Biochemist: The target is the flagellin biosynthesis protein FlgD from Bacteroidota: MKVLKSILVLGILMAGSFDYAQTSTYKCMLQLKNYNSEDGAYIIASLVDAQGKYVKTLSVMGDERRWYHNLKEWYKFKKASKENVDAITGASVAAGNRAVKVFKIDDQYLNNGYKIKFESAVEENPYYSEDVSVPLSDEGLTQKYDGKGYIRFVKIVKN

The starting design is a 64-residue minibinder: MKEKIIAILEAFAASPGEKDDDELLDLFADLLNRYAREGGSDDEVDELMETMFELLEEKRRRRQ

Folding the sequences together gives this model.
Amino acid sequence: MKVLKSILVLGILMAGSFDYAQTSTYKCMLQLKNYNSEDGAYIIASLVDAQGKYVKTLSVMGDERRWYHNLKEWYKFKKASKENVDAITGASVAAGNRAVKVFKIDDQYLNNGYKIKFESAVEENPYYSEDVSVPLSDEGLTQKYDGKGYIRFVKIVKN
Amino acid sequence: MKEKIIAILEAFAASPGEKDDDELLDLFADLLNRYAREGGSDDEVDELMETMFELLEEKRRRRQ
């Protein structure tokens, strides 16, 4: 009886350990600069490796597919990978506005040299292939990152 | 408008679920953008954002 109860409790703990979520959620808040245009910014957040090679798309902020070719580096990846982004696609973000997005990232990528890359484009305006780059690490997620293009800042908190 | 944003922050702080949190965060961003357009001061808007970040971090700690 005692030994059987101990084995059952261990088995439950072992099963619980092996039946764990391999994905964590991250909350991303960003704000756009007050750039001079009425057009919203198309913004792509992507997981990239240490060399900048695309792993997967995390969020697509812009829902009109006819404009995706303006996000040149990302669009090459999207076509080559045949990635379906429908479930992670939302509206573009207007100048000065804030948006909050949720990223789902496999736990294996945290603290392993990966980054979250933000690229941005506004119609009739330049494309920024790396507006913001955020190290996906415990230290990198402690601070706010200023953008080089249309993004004012990005802040990411692991859920 | 500010009162509505504060109510969202309070609801977010009390919320136990991740799905409810996502909906509250979306509403927070929309209301904050509207408040800024309607003459909310930059300092007030920034303070409300920082409060949301503090609440996000607190919720992360509570899950441990």
């Amino acid at each position: 009886m005692k030994v059987l109860k101990s084995i059952l409790v261990l088995g439950i703990l072992m099963a619980g350990s092996f039946d764990y979520a391999q994905t964590s959620t991250y909350k991303c808040m960003l704000q756009l600069k007050n750039y001079n245009s009425e057009d919203g910014a198309y913004i792509i957040a992507s997981l990239v490796d240490a060399q900048g090679k695309y792993v997967k798309t995390l969020s697509v902020m812009g829902d009109e597919r006819r404009w995706y070719h303006n996000l040149k580096e990302w669009y090459k990846f999207k076509k080559a990978s045949k990635e379906n982004v429908d479930a992670i696609t939302g509206a573009s973000v207007a100048a000065g506005n804030r948006a909050v997005k949720v990223f789902k990232i496999d736990d294996q990528y945290l603290n392993n040299g990966y980054k979250i890359k933000f690229e941005s484009a506004v119609e009739e305006n330049p494309y920024y292939s790396e507006d913001v780059s955020v190290p996906l690490s415990d230290e990198g997620l402690t601070q706010k990152y200023d953008g080089k293009g249309y993004i004012r800042f990005v802040k990411i908190v692991k859920n | 408008m500010k009162e509505k944003i504060i109510a969202i922050l309070e609801a977010f702080a009390a919320s136990p679920g991740e799905k409810d949190d996502d909906e509250l965060l979306d509403l927070f961003a929309d209301l904050l953008n509207r408040y800024a357009r309607e003459g909310g001061s930059d300092d007030e808007v920034d303070e409300l954002m920082e409060t949301m970040f503090e609440l996000l971090e607190e919720k992360r700690r509570r899950r441990q």

Where do they meet?

Structural biologist: The binder's second and third helices lie against the target's strands. Met29, Val100, Phe153 and Val157 of the target offer nonpolar surface, amid its positively charged Lys27, Arg98, Arg152 and Lys155. All structures and binding effects here come from computation, not measurement. Each mutant is compared with the template, the best design so far.

Biochemist: Does predicted binding survive L25A intact?

Structural biologist: No, it weakens. Leu25, in the second helix, rests against the target's Lys27 and Val100, and the alanine mutant has no reliable pose. A methyl group is probably too short to cover that patch.

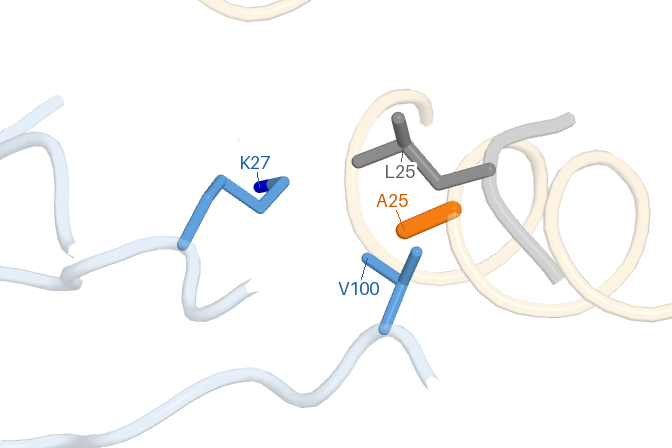
L25A beside target Lys27 and Val100, with the old side chain gray, the new one orange and target residues blue. Here and below, any dashes link polar atoms that lie close in one sampled model; the description keeps to bonds found in a majority of the models.

Biochemist: Does L56M improve binding, or is it a liability?

Structural biologist: It improves predicted binding and enters the template. Leu56, in the third helix, touches the target's Lys27 and Val157. Methionine keeps only Val157, while binder Ala29 gains contact with target Arg98. The flexible, unbranched chain may let the helices settle better.

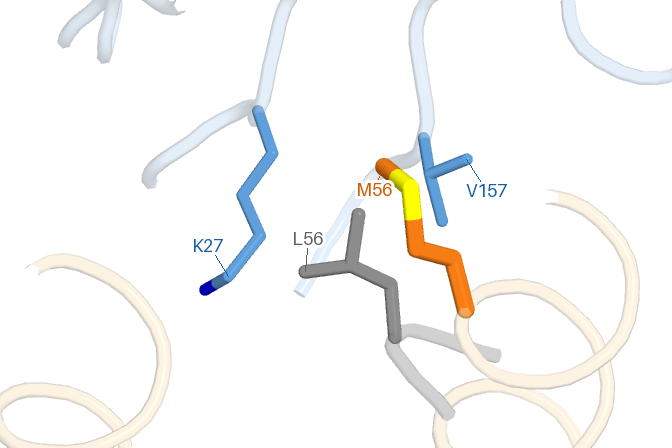
L56M with target Lys27 and Val157.

Biochemist: What does E18P do to affinity?

Structural biologist: Nothing meaningful; predicted affinity holds steady, so Glu18 stays. At the start of the second helix, both residues touch the target's Asn159. Proline adds a backbone hydrogen bond to target Lys27, without evident benefit.

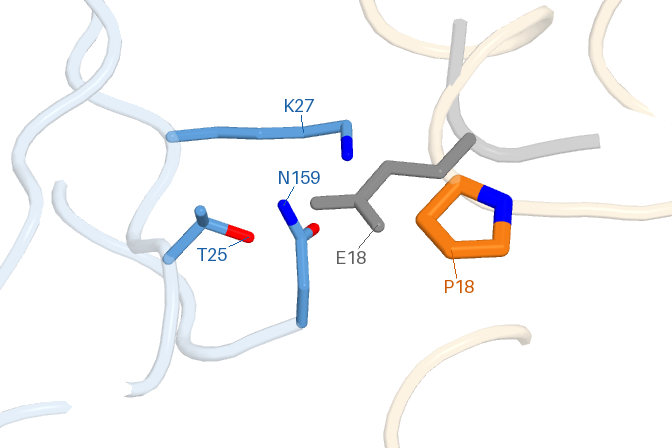
E18P with target Thr25, Lys27 and Asn159.

Biochemist: Weaker or stronger: the binder with M56D?

Structural biologist: Much weaker, by prediction. Met56 lies against the target's Val157, whereas aspartate leaves no dependable pose. A short, charged side chain is probably costly to bury against valine.

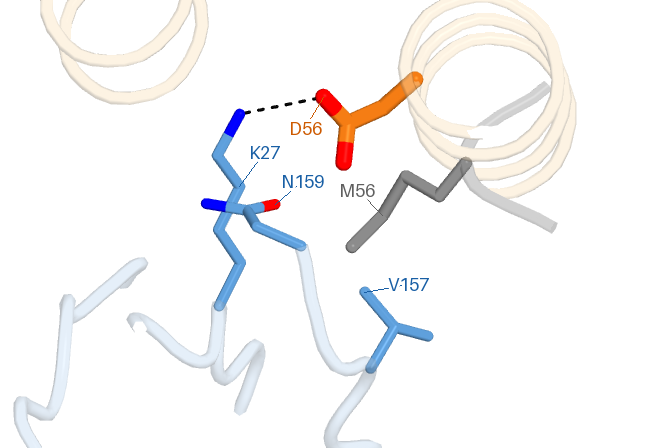
M56D with target Lys27, Val157 and Asn159.

Biochemist: Does binding come through M49Y intact?

Structural biologist: No, it is predicted to weaken sharply. Met49, in the third helix, nestles among the target's Met29, Arg98 and Phe153. With tyrosine the placement becomes uncertain, perhaps because a rigid ring cannot follow the contours that methionine does.

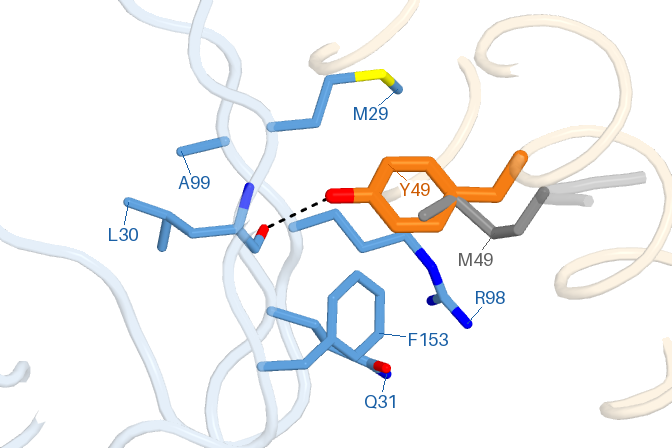
M49Y with target Met29, Arg98, Phe153 and nearby residues.

Biochemist: Is F28Y a help or a liability?

Structural biologist: Neither; it's neutral in the model, and Phe28 stays. This second-helix ring touches the target's Met29, while tyrosine makes no consistent target contact. This template apparently manages without it.

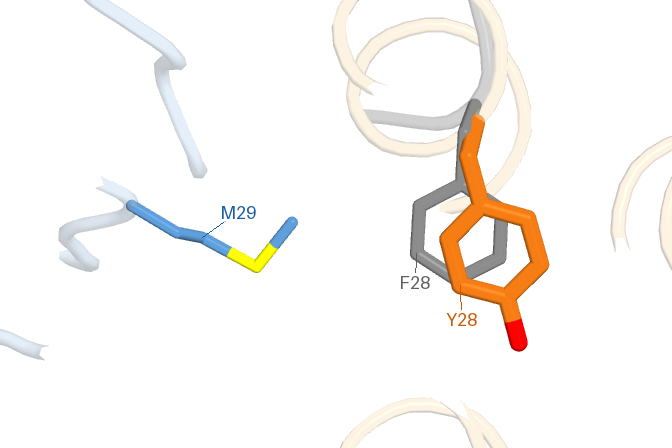
F28Y with target Met29.

Biochemist: How does D46E affect affinity?

Structural biologist: Predicted affinity barely moves, so Asp46 remains. From the third helix, either acid forms a salt bridge with the target's Arg152, which seems to accommodate the extra methylene.

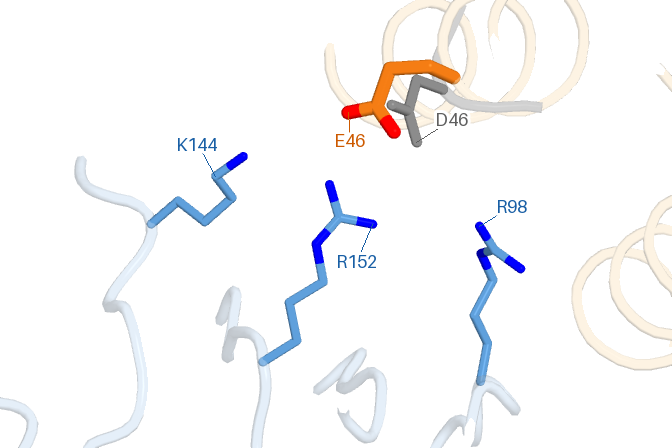
D46E with target Arg98, Lys144 and Arg152.

Biochemist: Weaker or stronger with A29V?

Structural biologist: Stronger, as modelled, and it joins L56M in the template. Binder Ala29, in the second helix, reaches only the target's Arg98; valine also reaches Ala99 and Val100, probably filling spare room. The binder's Leu25, Met52 and Met56 gain contact with target Met29, although its Glu18 leaves target Asn159.

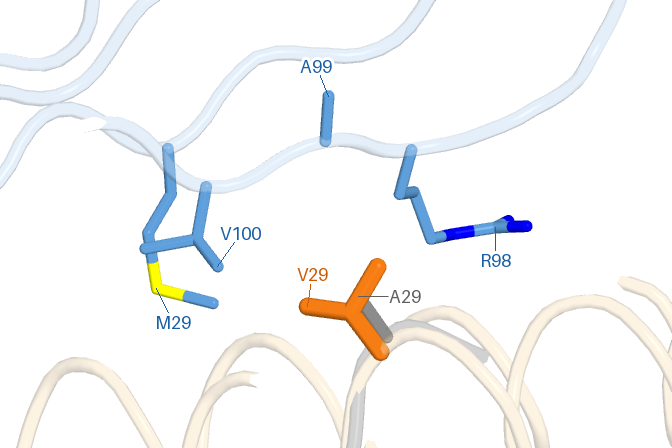
A29V with target Met29, Arg98, Ala99 and Val100.

Biochemist: Does binding survive L32I?

Structural biologist: No, the prediction is far weaker. Leu32, in the second helix, leans on the target's Arg98, and isoleucine yields no trustworthy pose. The two are isomers, so shape is the likely cause: branching next to the backbone may spoil the fit.

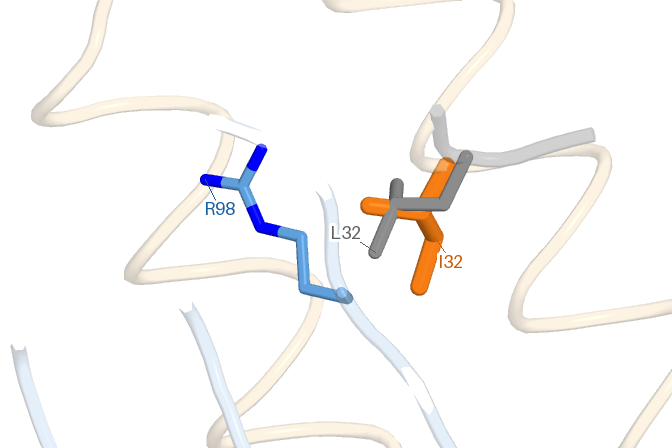
L32I with target Arg98.

Biochemist: Does V45W improve binding or harm it?

Structural biologist: It's a severe liability in the prediction. Val45, in the third helix, only grazes the target's Arg98, and the tryptophan mutant cannot be placed with confidence. A light contact need not mean there is room for an indole ring.

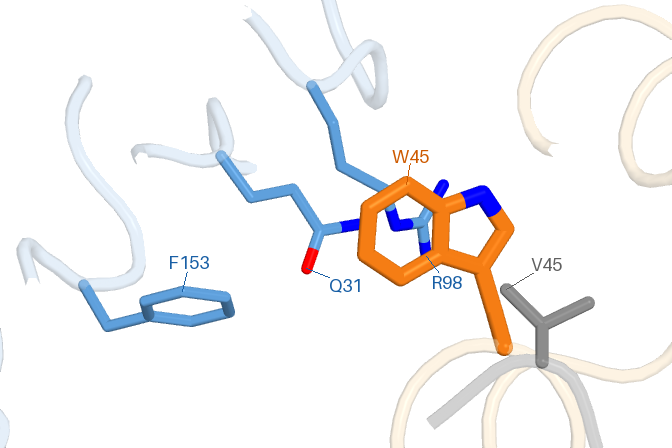
V45W laid onto the template's pose, with target Gln31, Arg98 and Phe153.

Biochemist: What does F53P do to affinity?

Structural biologist: Lowers it greatly, by computation. Phe53 covers the target's Met29, Phe153 and Lys155, and proline leaves no convincing pose. It removes much of the nonpolar surface and, lacking a backbone amide hydrogen, probably distorts the third helix.

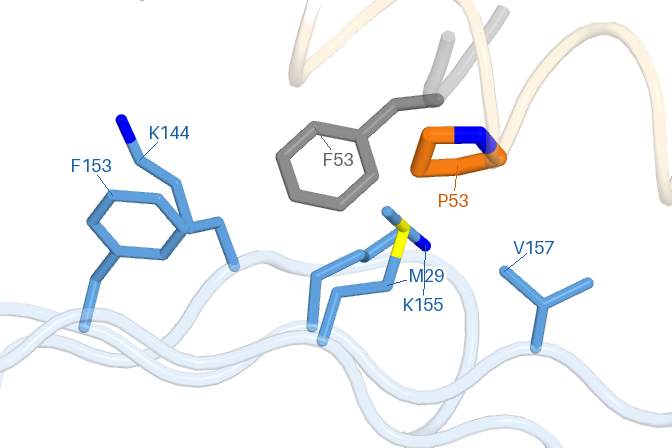
F53P with target Met29, Phe153, Lys155 and nearby residues.

Biochemist: Is the binder weaker or stronger with M56Q?

Structural biologist: Far weaker, the model says. Met56 now touches the target's Lys27, Met29 and Val157, while glutamine gives no settled pose. Glutamine is close to methionine in length, so together with aspartate it suggests that this position needs nonpolar character.

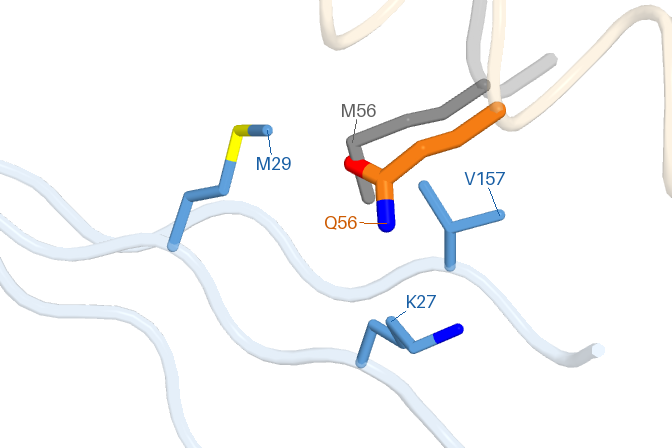
M56Q with target Lys27, Met29 and Val157.

Biochemist: Does binding survive F28Y on the present template?

Structural biologist: No, predicted binding falls steeply. Tyrosine again gives up the target's Met29. This time binder Leu32 also loses target Arg98 and binder Met49 loses target Phe153, though binder Val45 gains Arg98. The templates differ only by A29V, so the neighboring valine may leave less freedom to accommodate the hydroxyl.

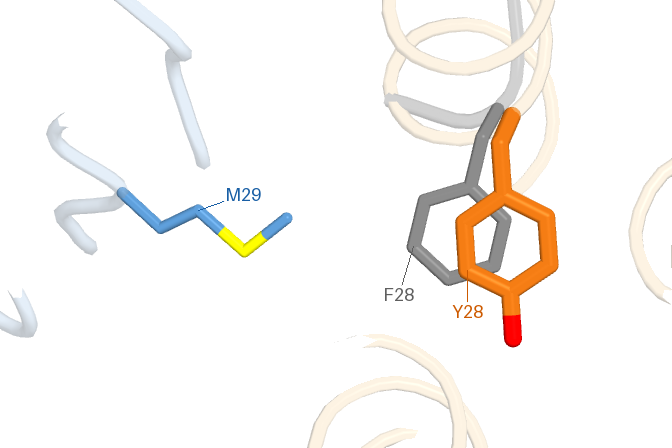
F28Y with target Met29.

Biochemist: Is N33R an improvement or a liability?

Structural biologist: A major liability, as computed. Asn33, in the second helix, sits against the target's Asn97 and Arg98 and hydrogen-bonds to the Arg98 backbone. Arginine leaves the pose in doubt. It is probably too long for that bond, and it brings positive charge toward another arginine.

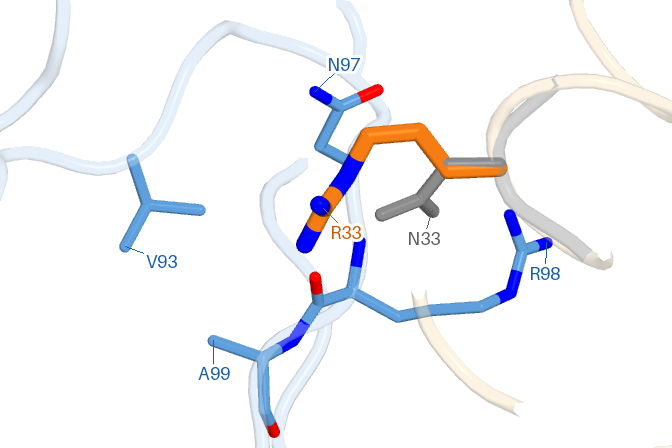
N33R laid onto the template's pose, with target Val93, Asn97, Arg98 and Ala99.

Biochemist: What happens to affinity with E57W?

Structural biologist: Predicted affinity drops a long way. Glu57, in the third helix, forms a salt bridge with the target's Lys155; tryptophan instead touches its Thr142 and Val157. Binder Arg60 gains a hydrogen bond to the target's Lys158 backbone, but binder Glu18 loses one to target Thr25, and binder Leu25 leaves target Met29. The bulky ring may shift the whole binder.

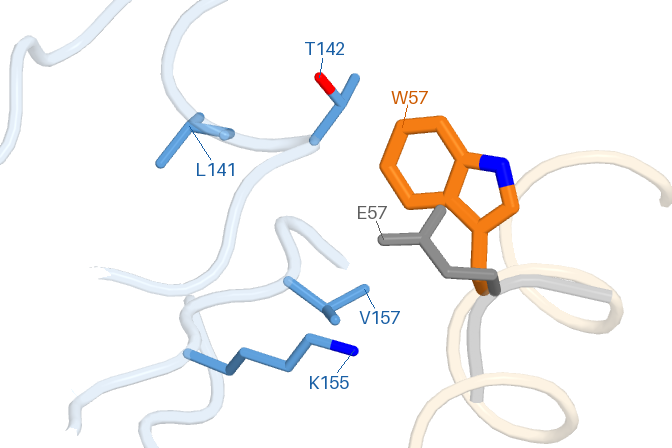
E57W with target Leu141, Thr142, Lys155 and Val157.

Biochemist: Weaker or stronger: the binder with R60K?

Structural biologist: Neither, by prediction, so Arg60 stays. Late in the third helix, arginine touches the target's Val157 and Lys158, and lysine only Lys158. That Val157 contact seems dispensable.

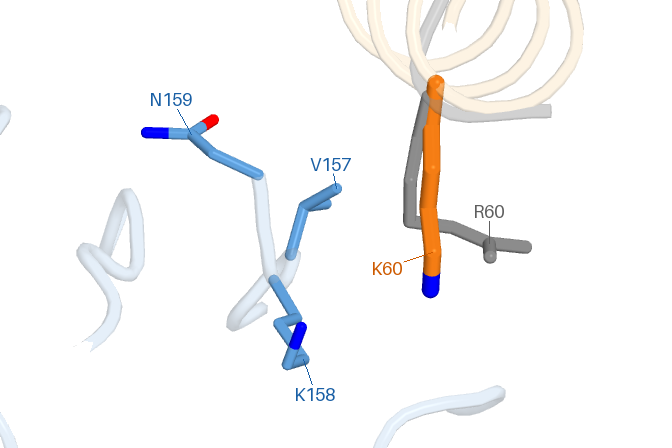
R60K with target Val157, Lys158 and Asn159.

Biochemist: Does binding survive E57L intact?

Structural biologist: Yes, predicted binding is about the same, and Glu57 is retained. Leucine trades the salt bridge with target Lys155 for contact with target Val157. The binder's Asp21 gains a salt bridge to target Lys27 and its Asn33 a hydrogen bond to target Arg98, while its Glu50 loses a bridge to target Lys144. The Lys155 pairing thus looks replaceable, which points to bulk as tryptophan's problem.

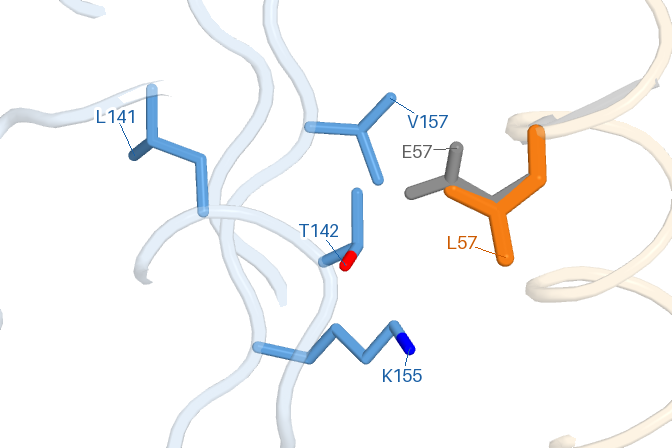
E57L with target Leu141, Thr142, Lys155 and Val157.

Biochemist: Does F53L improve binding, or is it a liability?

Structural biologist: It improves predicted binding greatly and enters the template. Leucine touches the same target residues as phenylalanine: Met29, Phe153 and Lys155. Target Met29 gains binder Val29 but loses binder Leu25, Phe28 and Met52. Binder Glu18 regains target Asn159, and binder Asn33 adds a hydrogen bond to target Arg98. The contacts alone don't explain so large a gain; perhaps leucine seats better while, unlike proline, supporting the helix.

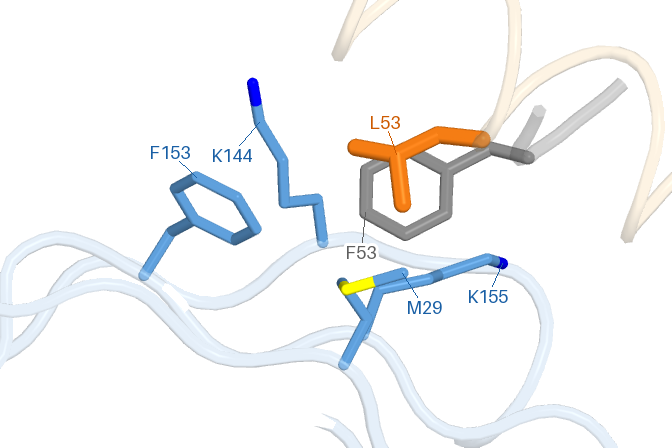
F53L with target Met29, Lys144, Phe153 and Lys155.

Biochemist: Which design is best overall?

Structural biologist: The one carrying A29V/F53L/L56M, with a confidently modelled interface and far better predicted binding than the start: MKEKIIAILEAFAASPGEKDDDELLDLFVDLLNRYAREGGSDDEVDELMETMLELMEEKRRRRQ

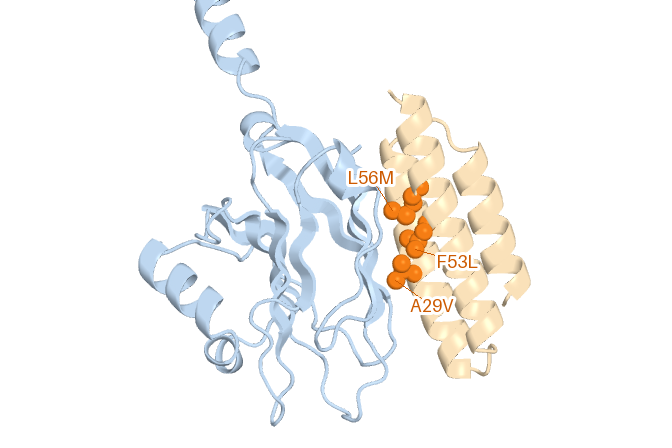
The final complex, with the target pale blue, the binder pale orange and the side chains that differ from the start as orange spheres.

Biochemist: So what does this target want from a binder?

Structural biologist: The predictions favor moderately sized nonpolar side chains around the target's Met29: binder Val29, Met49, Leu53 and Met56, with Leu25 covering target Lys27 and Val100. Against target Arg98, they favor the binder's Leu32 and its short, hydrogen-bonding Asn33. Binder acids at 22, 46, 50 and 57 pair with the target's Lys27, Arg152, Lys144 and Lys155, though 46 accepts either acid and 57 tolerates leucine. Binder positions 18 and 60 each accept the substitute tried.

The predictions argue against large rings at binder positions 45, 49 and 57, polar side chains at 56, alanine at 25, isoleucine at 32, arginine at 33 and proline at 53. With valine at 29, they also favor keeping Phe28 over tyrosine.